The target is a bacterial transcriptional regulator of the MerR family, or possibly one domain of it. The site is largely helical, with leucines and aromatic side chains lying among charged residues and stretches of loop.

Target sequence: MDIKAQKEWLRIGQVARRLDISVETIRMYERAGLFIPQRLENGQRVYDEEDVHWLSCIRKLINEQGLNIEGVRRLLSLLPCWELKPCSSESMQSCPAYTGTYKKPCWMMKDELAIECQQADCRTCAVYRSAARCDNLKVLLFRHIAAGSSKA

We start from a 67-residue minibinder: QSPSMSEERKEKLKKVLKEQFGYDDDDFDSLSPISPHVVSRLAGLVDNDLLDDLREIAEILIRLFRS

A model of the two together, with the target as the first chain:
Amino acid sequence: MDIKAQKEWLRIGQVARRLDISVETIRMYERAGLFIPQRLENGQRVYDEEDVHWLSCIRKLINEQGLNIEGVRRLLSLLPCWELKPCSSESMQSCPAYTGTYKKPCWMMKDELAIECQQADCRTCAVYRSAARCDNLKVLLFRHIAAGSSKA
Amino acid sequence: QSPSMSEERKEKLKKVLKEQFGYDDDDFDSLSPISPHVVSRLAGLVDNDLLDDLREIAEILIRLFRS
């Protein structure tokens, strides 16, 4: 059996039940650009376990850390995409994701980016996938917290 | 211009946060560990006079650090 062809997909109702949130809430996160759904060839939205974990993180940021949707979106706009996805110096210096003061992450402005990013699949891109892990946002945005007492 | 930070830009950023938003030492302690690329982006907001955006992002970062 080809393990790459065997993937258990969830539907939005199953995800909503797992996370104890409404389908409307999940759709709101998707519309706000916090989450990129996988789509089948027929256009149906499907979700894997990594998506469930990321949606759970978004819920925690909002419900426990007091952020709103806009705040999470702005946090994601600070991701160091040039360190997460190789980018030529020429492309980087002219790219609004590197030079800009954005209110939204790069996957919400794809057609304004460098050509390498315009042609990429944002859902599978290292930039988006790095954000899809709950603790990784702190590691990416704060250099000194990951080490604990290593330098103290 | 390179996005790298100079000490002059860092001092300007701190001054703006303190004078415009009333940030104290506890706020600066929460922001002191932010990565250099984040510092550079915040300094860019100061350079472009985007102070509402600066305040919002700084508050988000403080909240994330304290979580």
């Amino acid at each position: 059996m080809d393990i790459k062809a065997q993937k258990e997909w969830l539907r939005i109702g199953q995800v909503a039940r797992r996370l104890d949130i409404s389908v409307e809430t999940i759709r709101m996160y998707e519309r706000a650009g916090l989450f990129i759904p996988q789509r089948l060839e027929n256009g149906q939205r499907v979700y894997d376990e990594e998506d469930v974990h990321w949606l759970s993180c978004i819920r925690k940021l909002i419900n426990e850390q007091g952020l709103n949707i806009e705040g999470v979106r702005r946090l994601l706009s600070l991701l160091p995409c040039w360190e997460l996805k190789p980018c030529s110096s020429e492309s980087m210096q002219s790219c609004p994701a590197y030079t800009g003061t954005y209110k939204k992450p790069c996957w919400m402005m794809k057609d304004e980016l460098a050509i390498e990013c315009q042609q990429a699949d944002c859902r599978t891109c290292a930039v988006y996938r790095s954000a899809a892990r709950c603790d990784n946002l702190k590691v990416l945005l704060f250099r000194h917290i990951a080490a604990g007492s290593s330098k103290a | 211009q390179s996005p790298s930070m100079s000490e002059e830009r860092k001092e300007k950023l701190k001054k703006v946060l303190k004078e415009q938003f009333g940030y104290d030492d506890d706020d600066f302690d929460s922001l002191s560990p932010i990565s250099p690329h984040v510092v550079s982006r915040l300094a860019g907001l100061v350079d472009n006079d985007l102070l509402d955006d600066l305040r919002e992002i700084a508050e988000i970062l403080i909240r994330l650090f304290r979580s």

All the structures and effects on binding here are model predictions, and experiments might tell a different story. Each mutant is compared with the best design so far, which we call the reference. Replacements are always in the binder, and the residues they touch belong to the target.

## Ile34 to Val

We begin in a binder loop, where Ile34 packs against the target's Phe142. Shortening it to Val is expected to enhance affinity, and this mutant becomes the reference.

Val keeps that packing and adds a backbone hydrogen bond to the target's Arg143, while the binder's Ser35 loses contact with Arg143. Perhaps the smaller side chain lets the loop settle more comfortably.

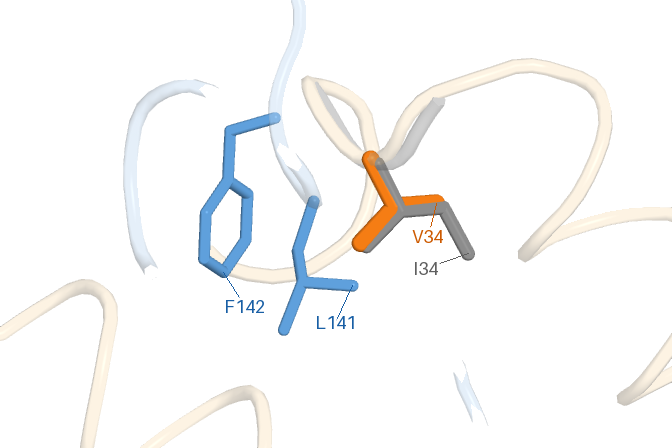
Ile34 to Val beside Leu141 and Phe142, with the old side chain gray, the new one orange and target residues blue. These views use one predicted model apiece and draw its polar contacts as dashes; a bond that most other predictions lack is treated as absent in the text.

## Arg41 to Lys, Glu56 to Gln

Arg41, in the binder's third helix, hydrogen-bonds to the target backbone at Ser77 and Ala97 and packs on Leu78, Gly100 and Tyr102. Glu56, in the fourth helix, forms a salt bridge with Arg74. With Lys and Gln in their places, predicted affinity is about the same, so the reference stays.

Lys retains Ala97 and Leu78 and touches Trp82, while Gln hydrogen-bonds to Arg74. These substitutes may make up for what is lost.

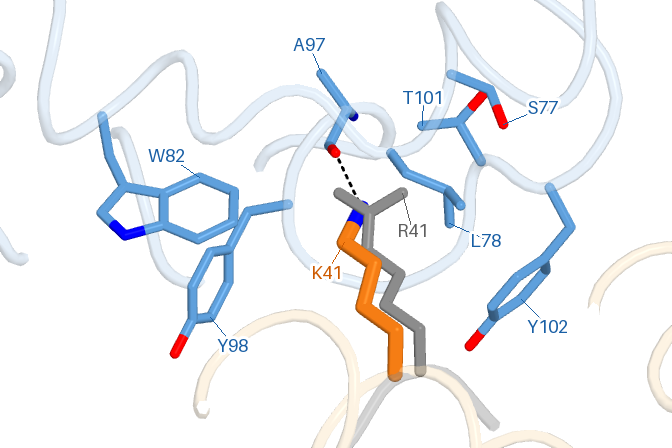
Arg41 to Lys near the target's Ser77, Leu78, Trp82 and Ala97.

## Val34 to Phe, Arg63 to His

Val34 contacts the target's Phe142 and Arg143, and Arg63, in the fourth helix, hydrogen-bonds to the backbone of Gly66. Introducing Phe and His is expected to reduce affinity, so neither is kept.

Phe still meets Phe142 but loses the Arg143 bond, and His only grazes Gln65. Either lost hydrogen bond could be responsible.

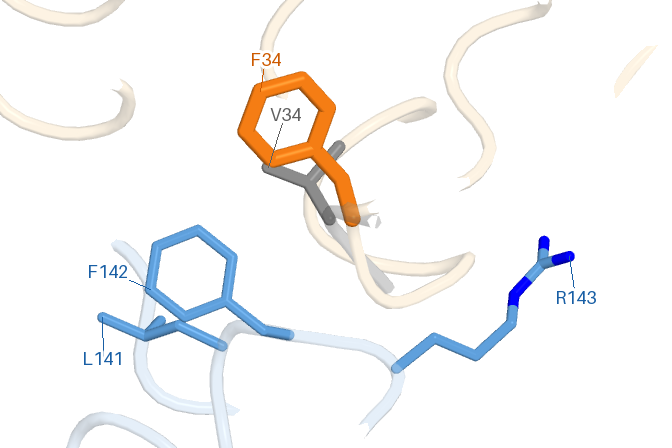
Val34 to Phe beside the target's Leu141, Phe142 and Arg143.

## Leu45 to Ile, Asp53 to Trp

Leu45, in the third helix, rests on the target's Tyr102, and Asp53, in the fourth, forms salt bridges with Arg74 and Lys103. Changing them to Ile and Trp is expected to reduce affinity greatly, and we discard the pair.

The binder can no longer be placed reliably. A bulky neutral ring between two positive charges is the natural suspect, although this mutant cannot separate the replacements.

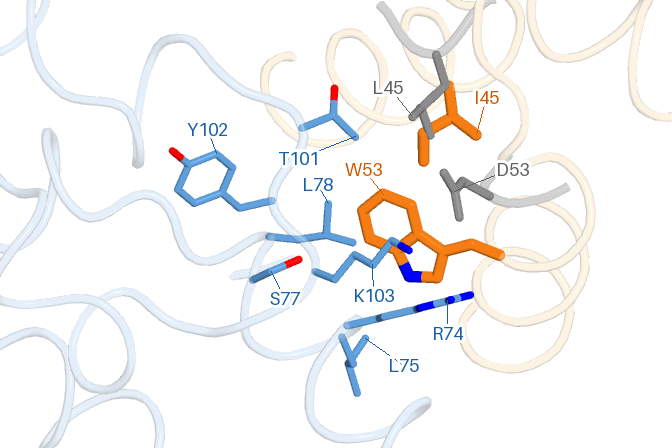
Asp53 to Trp and Leu45 to Ile near the target's Arg74, Tyr102 and Lys103.

## Ile57 to Trp

Ile57, in the fourth helix, lies against the target's Arg74 and Leu78. Trp here is expected to leave affinity roughly unchanged, and Ile stays.

The ring keeps Arg74 and trades Leu78 for Tyr102 and Lys103, while the binder's Leu45 loses Tyr102 and its Leu64 loses a bond to Lys138. Gains and losses seem to cancel.

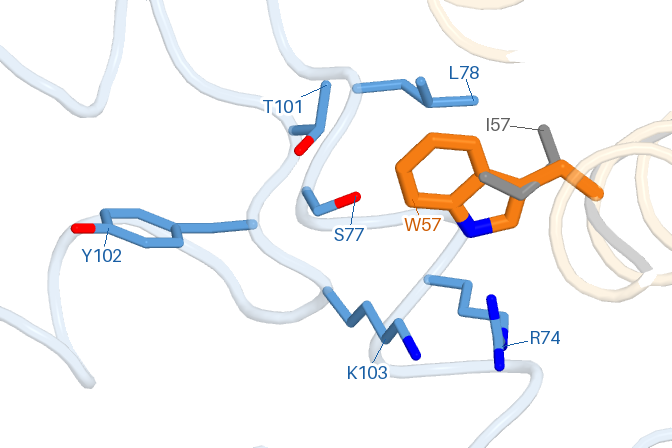
Ile57 to Trp among the target's Arg74, Leu78, Tyr102 and Lys103.

## Ser30 to Leu

Ser30, in the second helix, just brushes the target's Phe142. Replacing it with Leu is expected to reduce affinity, so we keep Ser.

Leu finds no lasting partner on the target. The contacts do not explain the decline.

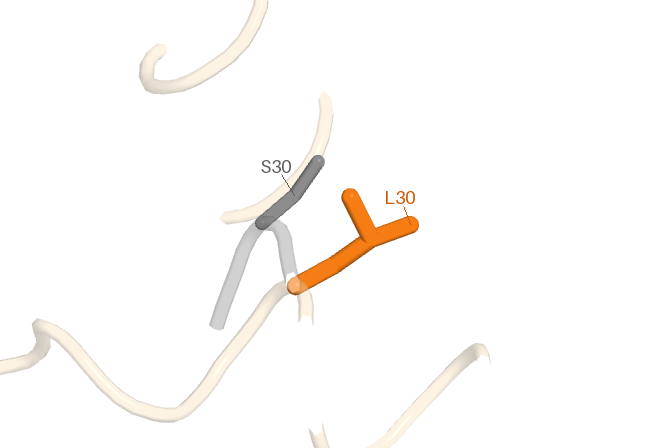
Ser30 to Leu, with no target residue close enough to be drawn.

## Arg41 to Lys

Now we test Lys41 alone, in place of the Arg that bonds to the target backbone and reaches Gly100 and Tyr102. Predicted affinity holds steady, as does the reference.

Lys bonds to both Ser77 and Ala97 and packs on Leu78. Either long, positive side chain can apparently serve these backbone oxygens.

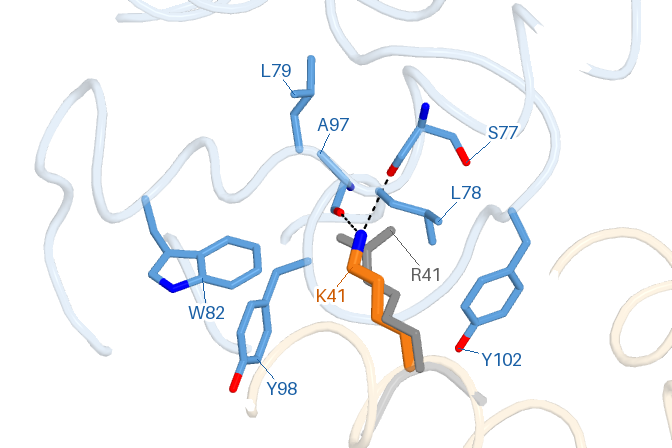
Arg41 to Lys near the target's Ser77, Leu78, Ala97 and Tyr102.

## Ser35 to Arg

Back in the loop, Ser35 hydrogen-bonds to the target backbone at Leu141 and Phe142. Arg in its place is expected to enhance affinity, giving us a new reference.

Arg preserves the backbone-to-backbone bond with Leu141, bonds to the backbone of Val139 and Phe142, and packs along Leu141, Phe142 and Arg143. Its length probably lets it cover surface and donate hydrogen bonds at once.

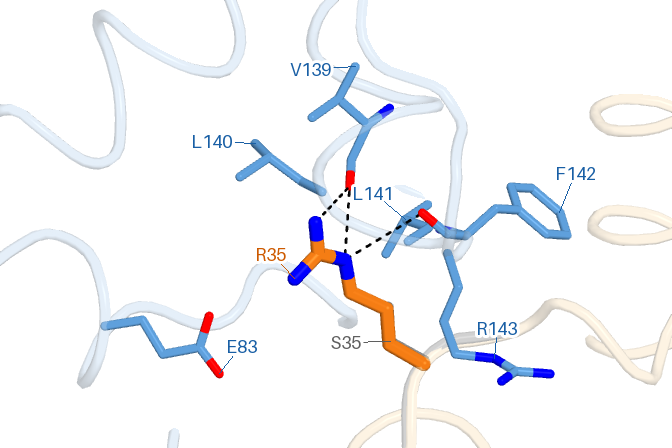
Ser35 to Arg beside the target's Glu83 and the stretch from Val139 to Arg143.

## Arg63 to Lys

Arg63 now bonds to the target backbone at Gln65 and Gly66. With Lys, we expect essentially the same affinity, and Arg remains.

Lys keeps the Gly66 bond and leans on Leu67, which appears to be enough.

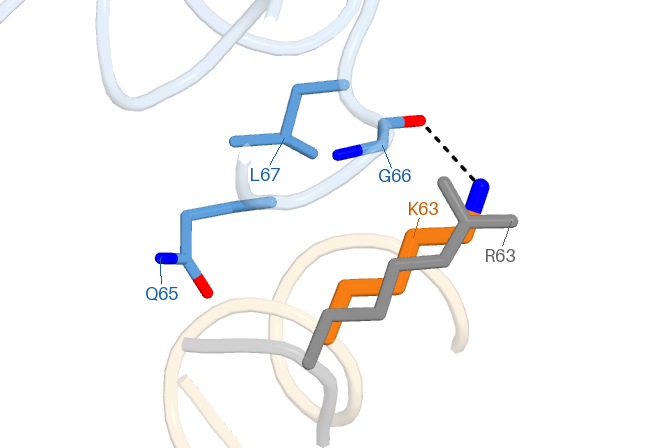
Arg63 to Lys beside the target's Gln65, Gly66 and Leu67.

## Leu61 to His

The binder's Leu61, in the fourth helix, packs on the target's Leu78 and Phe142. Putting His there is expected to reduce affinity sharply, and the mutant is set aside.

His touches only Phe142. Despite a few new contacts elsewhere, the binder's Ser32 and Pro33 lose their bonds to Arg143, and Val34 leaves Phe142. A polar ring probably suits this hydrophobic patch poorly.

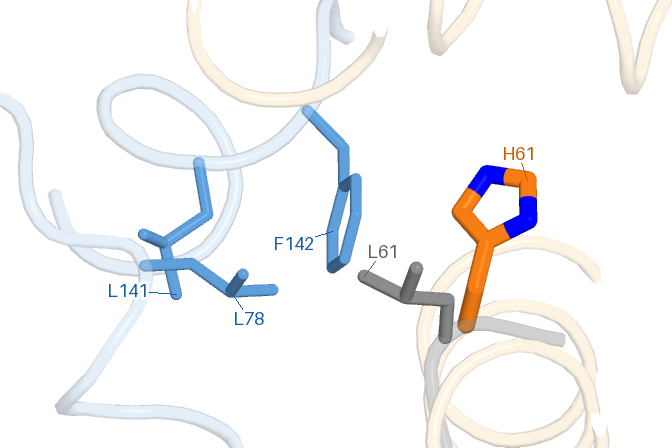
Leu61 to His among the target's Leu78, Leu141 and Phe142.

## Pro33 to His, Ile60 to Ala

Pro33, in the second helix, shares a backbone hydrogen bond with the target's Arg143. Ile60, in the fourth, packs on Leu67, Gly71 and Leu75. Together, His33 and Ala60 are expected to enhance affinity, and both enter the reference.

His keeps the bond and adds packing on Ile145, while Ala retains Gly71 and Leu75. The binder's Arg35 gains a salt bridge with Glu83, and its Leu61 reaches Leu75. A smaller residue may let the helix sit closer, but we cannot credit either replacement alone.

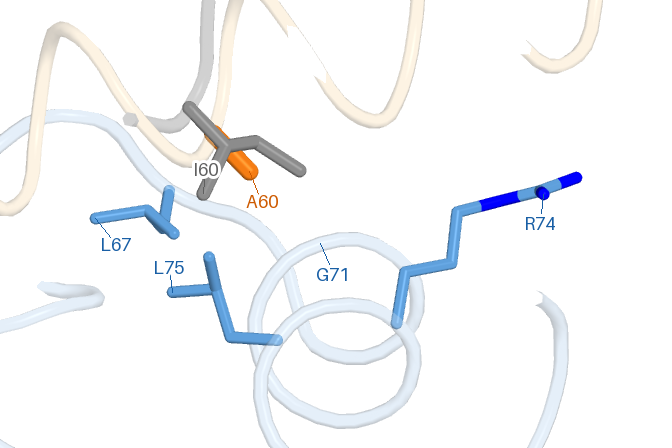
Ile60 to Ala facing the target's Leu67, Gly71, Arg74 and Leu75.

## Pro3 to Phe, Arg63 to Lys

Pro3, near the binder's N-terminus, has no steady partner, while Arg63 bonds to the target backbone at Gln65 and packs on Gly66 and Leu67. Phe3 with Lys63 makes little difference to predicted affinity, and neither is adopted.

Phe finds no stable contact, and Lys shifts the bond to Gly66, leaving the interface much as it was.

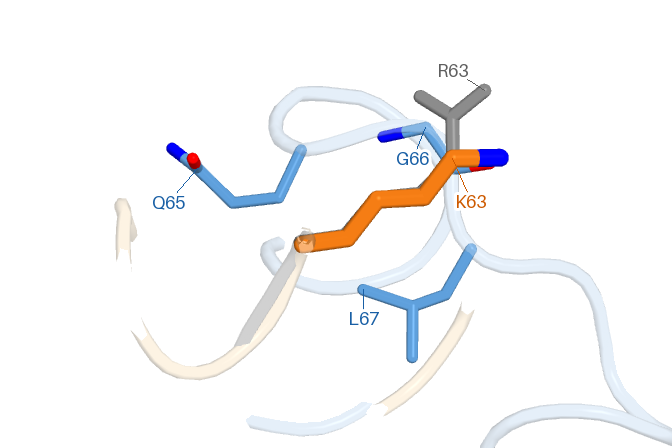
Arg63 to Lys next to the target's Gln65, Gly66 and Leu67.

## Arg63 to Lys, alone

Here only Arg63, lying along the target's Gln65 to Leu67, becomes Lys. No real change in affinity is expected, so the reference stands.

Lys again bonds to Gly66 and preserves the packing. The exact backbone partner seems unimportant.

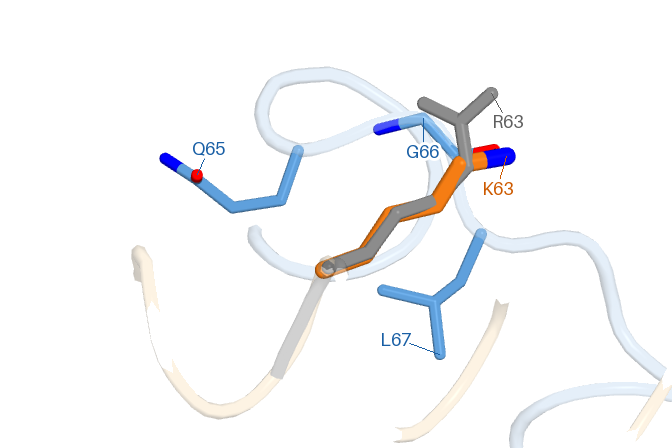
Arg63 to Lys along the target loop from Gln65 to Leu67.

## Pro3 to Phe

Next comes the other half of that pair, with Phe replacing the unengaged Pro3. Predicted affinity stays level, and we retain Pro.

This time Phe packs on the target's Trp82 and Tyr98. Since the double mutant lacks that contact, it may be too fleeting to help.

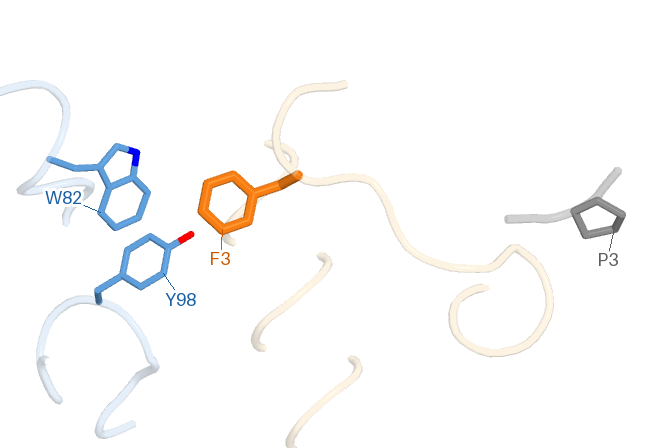
Pro3 to Phe near the target's Trp82 and Tyr98, with the old binder laid onto the new pose.

## Arg63 to Asn

We return to Arg63, bonded to the target's Gln65, and try the shorter, neutral Asn. Affinity is expected to be similar, and the reference is unchanged.

Asn bonds to the Gly66 backbone and touches Leu67. This suggests that a well-placed donor suffices without positive charge.

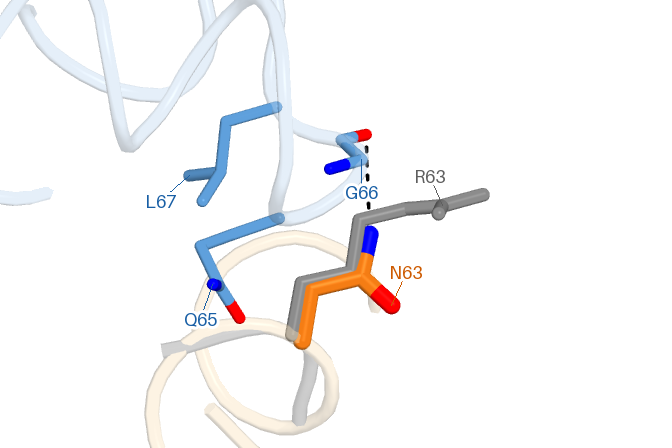
Arg63 to Asn beside the target's Gln65, Gly66 and Leu67.

## Pro3 to Phe, Leu45 to Met

Pro3 has no regular contact, and Leu45 rests on the target's Tyr102. Changing them to Phe and Met is expected to have little effect on affinity, so we carry neither forward.

Neither new side chain engages the target steadily, suggesting that Leu45's packing is dispensable.

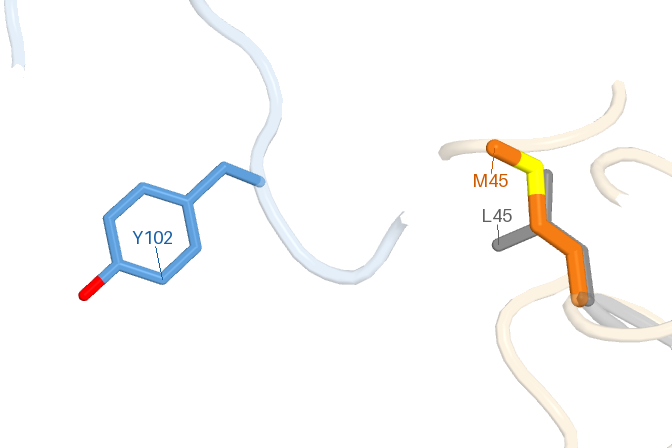
Leu45 to Met near the target's Tyr102.

## Leu45 to Arg

Now Leu45, the partner of the target's Tyr102, becomes Arg. Predicted affinity is again comparable, and Leu stays.

Arg packs on Thr101 and bonds to the backbone there and at Tyr102. Polar contacts can apparently stand in for hydrophobic ones here.

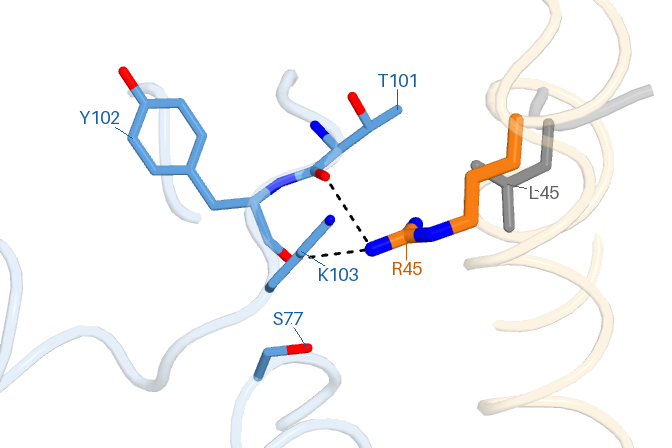
Leu45 to Arg near the target's Thr101, Tyr102 and Lys103.

## Glu56 to Ile, Phe65 to Ala

Glu56 packs on the target's Arg74. Phe65, late in the fourth helix, packs on Phe142 and bonds through its backbone to Lys138. Ile56 with Ala65 is expected to leave affinity about where it is, so the reference holds.

Ile touches Glu70 as well as Arg74, and Ala keeps both of Phe65's partners. Neither acid nor ring appears essential, though the replacements could offset each other.

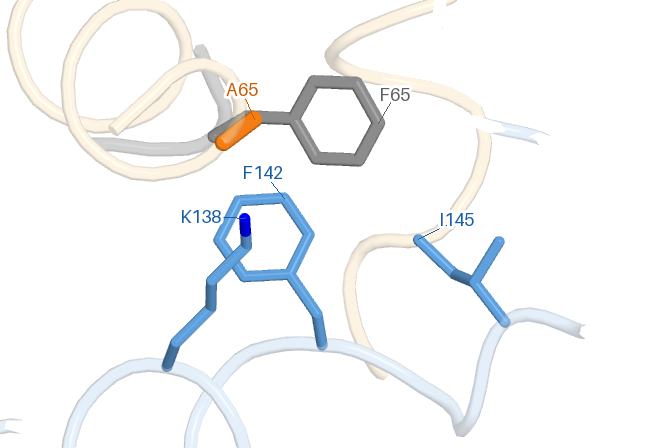
Phe65 to Ala near the target's Lys138, Phe142 and Ile145.

## Phe65 to Leu, Ser67 to His

Phe65 contacts the target's Phe142 and Lys138, while the terminal Ser67 touches Gln65 and makes its own backbone bond to Lys138. Replacing them with Leu and His is expected to reduce affinity, and both are dropped.

Leu keeps its predecessor's contacts, but His loses the Lys138 bond. That loss is a plausible cause, though His is never tested alone.

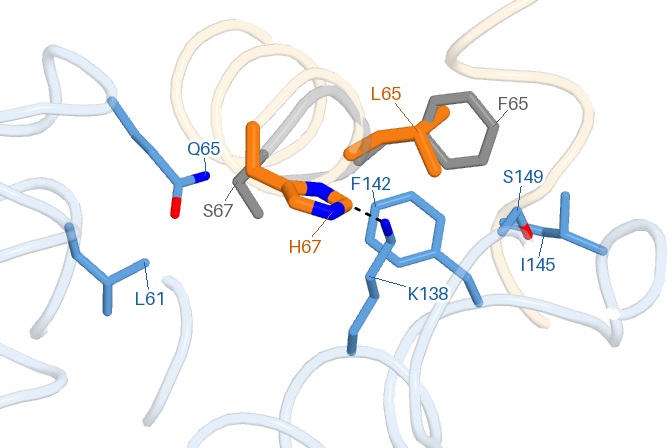
Ser67 to His and Phe65 to Leu near the target's Gln65, Lys138 and Phe142.

## What this target wants

The best design carries Pro33 to His, Ile34 to Val, Ser35 to Arg and Ile60 to Ala. Its interface is confidently modelled, and it is expected to bind far more tightly than the starting design.

Final sequence: QSPSMSEERKEKLKKVLKEQFGYDDDDFDSLSHVRPHVVSRLAGLVDNDLLDDLREIAEALIRLFRS

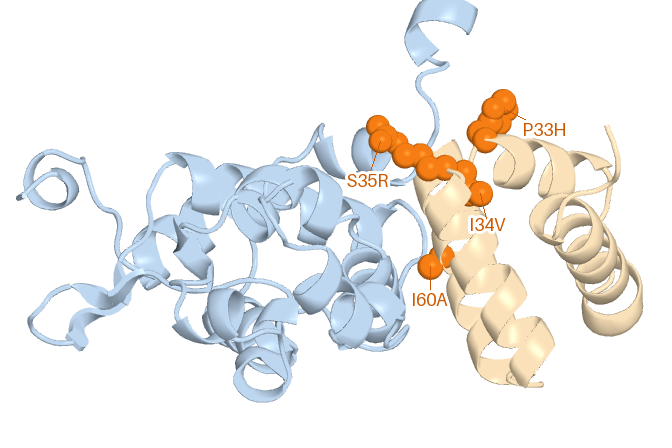
The final complex, with the target pale blue, the binder pale orange and side chains that differ from the start as orange spheres.

The predictions favor a hydrophobic center, with the binder's Leu61 and Leu64 against the target's Leu75 and Phe142. Beside it, they favor a compact Val34 and a long, hydrogen-bonding Arg35 along the target's Val139 to Phe142. They also favor His33 and a small Ala60, as a pair.

Around this center, the binder's position 41 takes Arg or Lys against the target backbone, and position 63 takes Arg, Lys or Asn. Positions 3, 45, 56 and 57 accept some change without predicted gain. Asp53, facing the target's Arg74, and the terminal Ser67 look worth keeping, though that evidence comes from double mutants.

Above all, the predictions argue against a polar His at binder position 61 and against Trp53 with Ile45. They also disfavor Leu30, Phe34 with His63, and Leu65 with His67.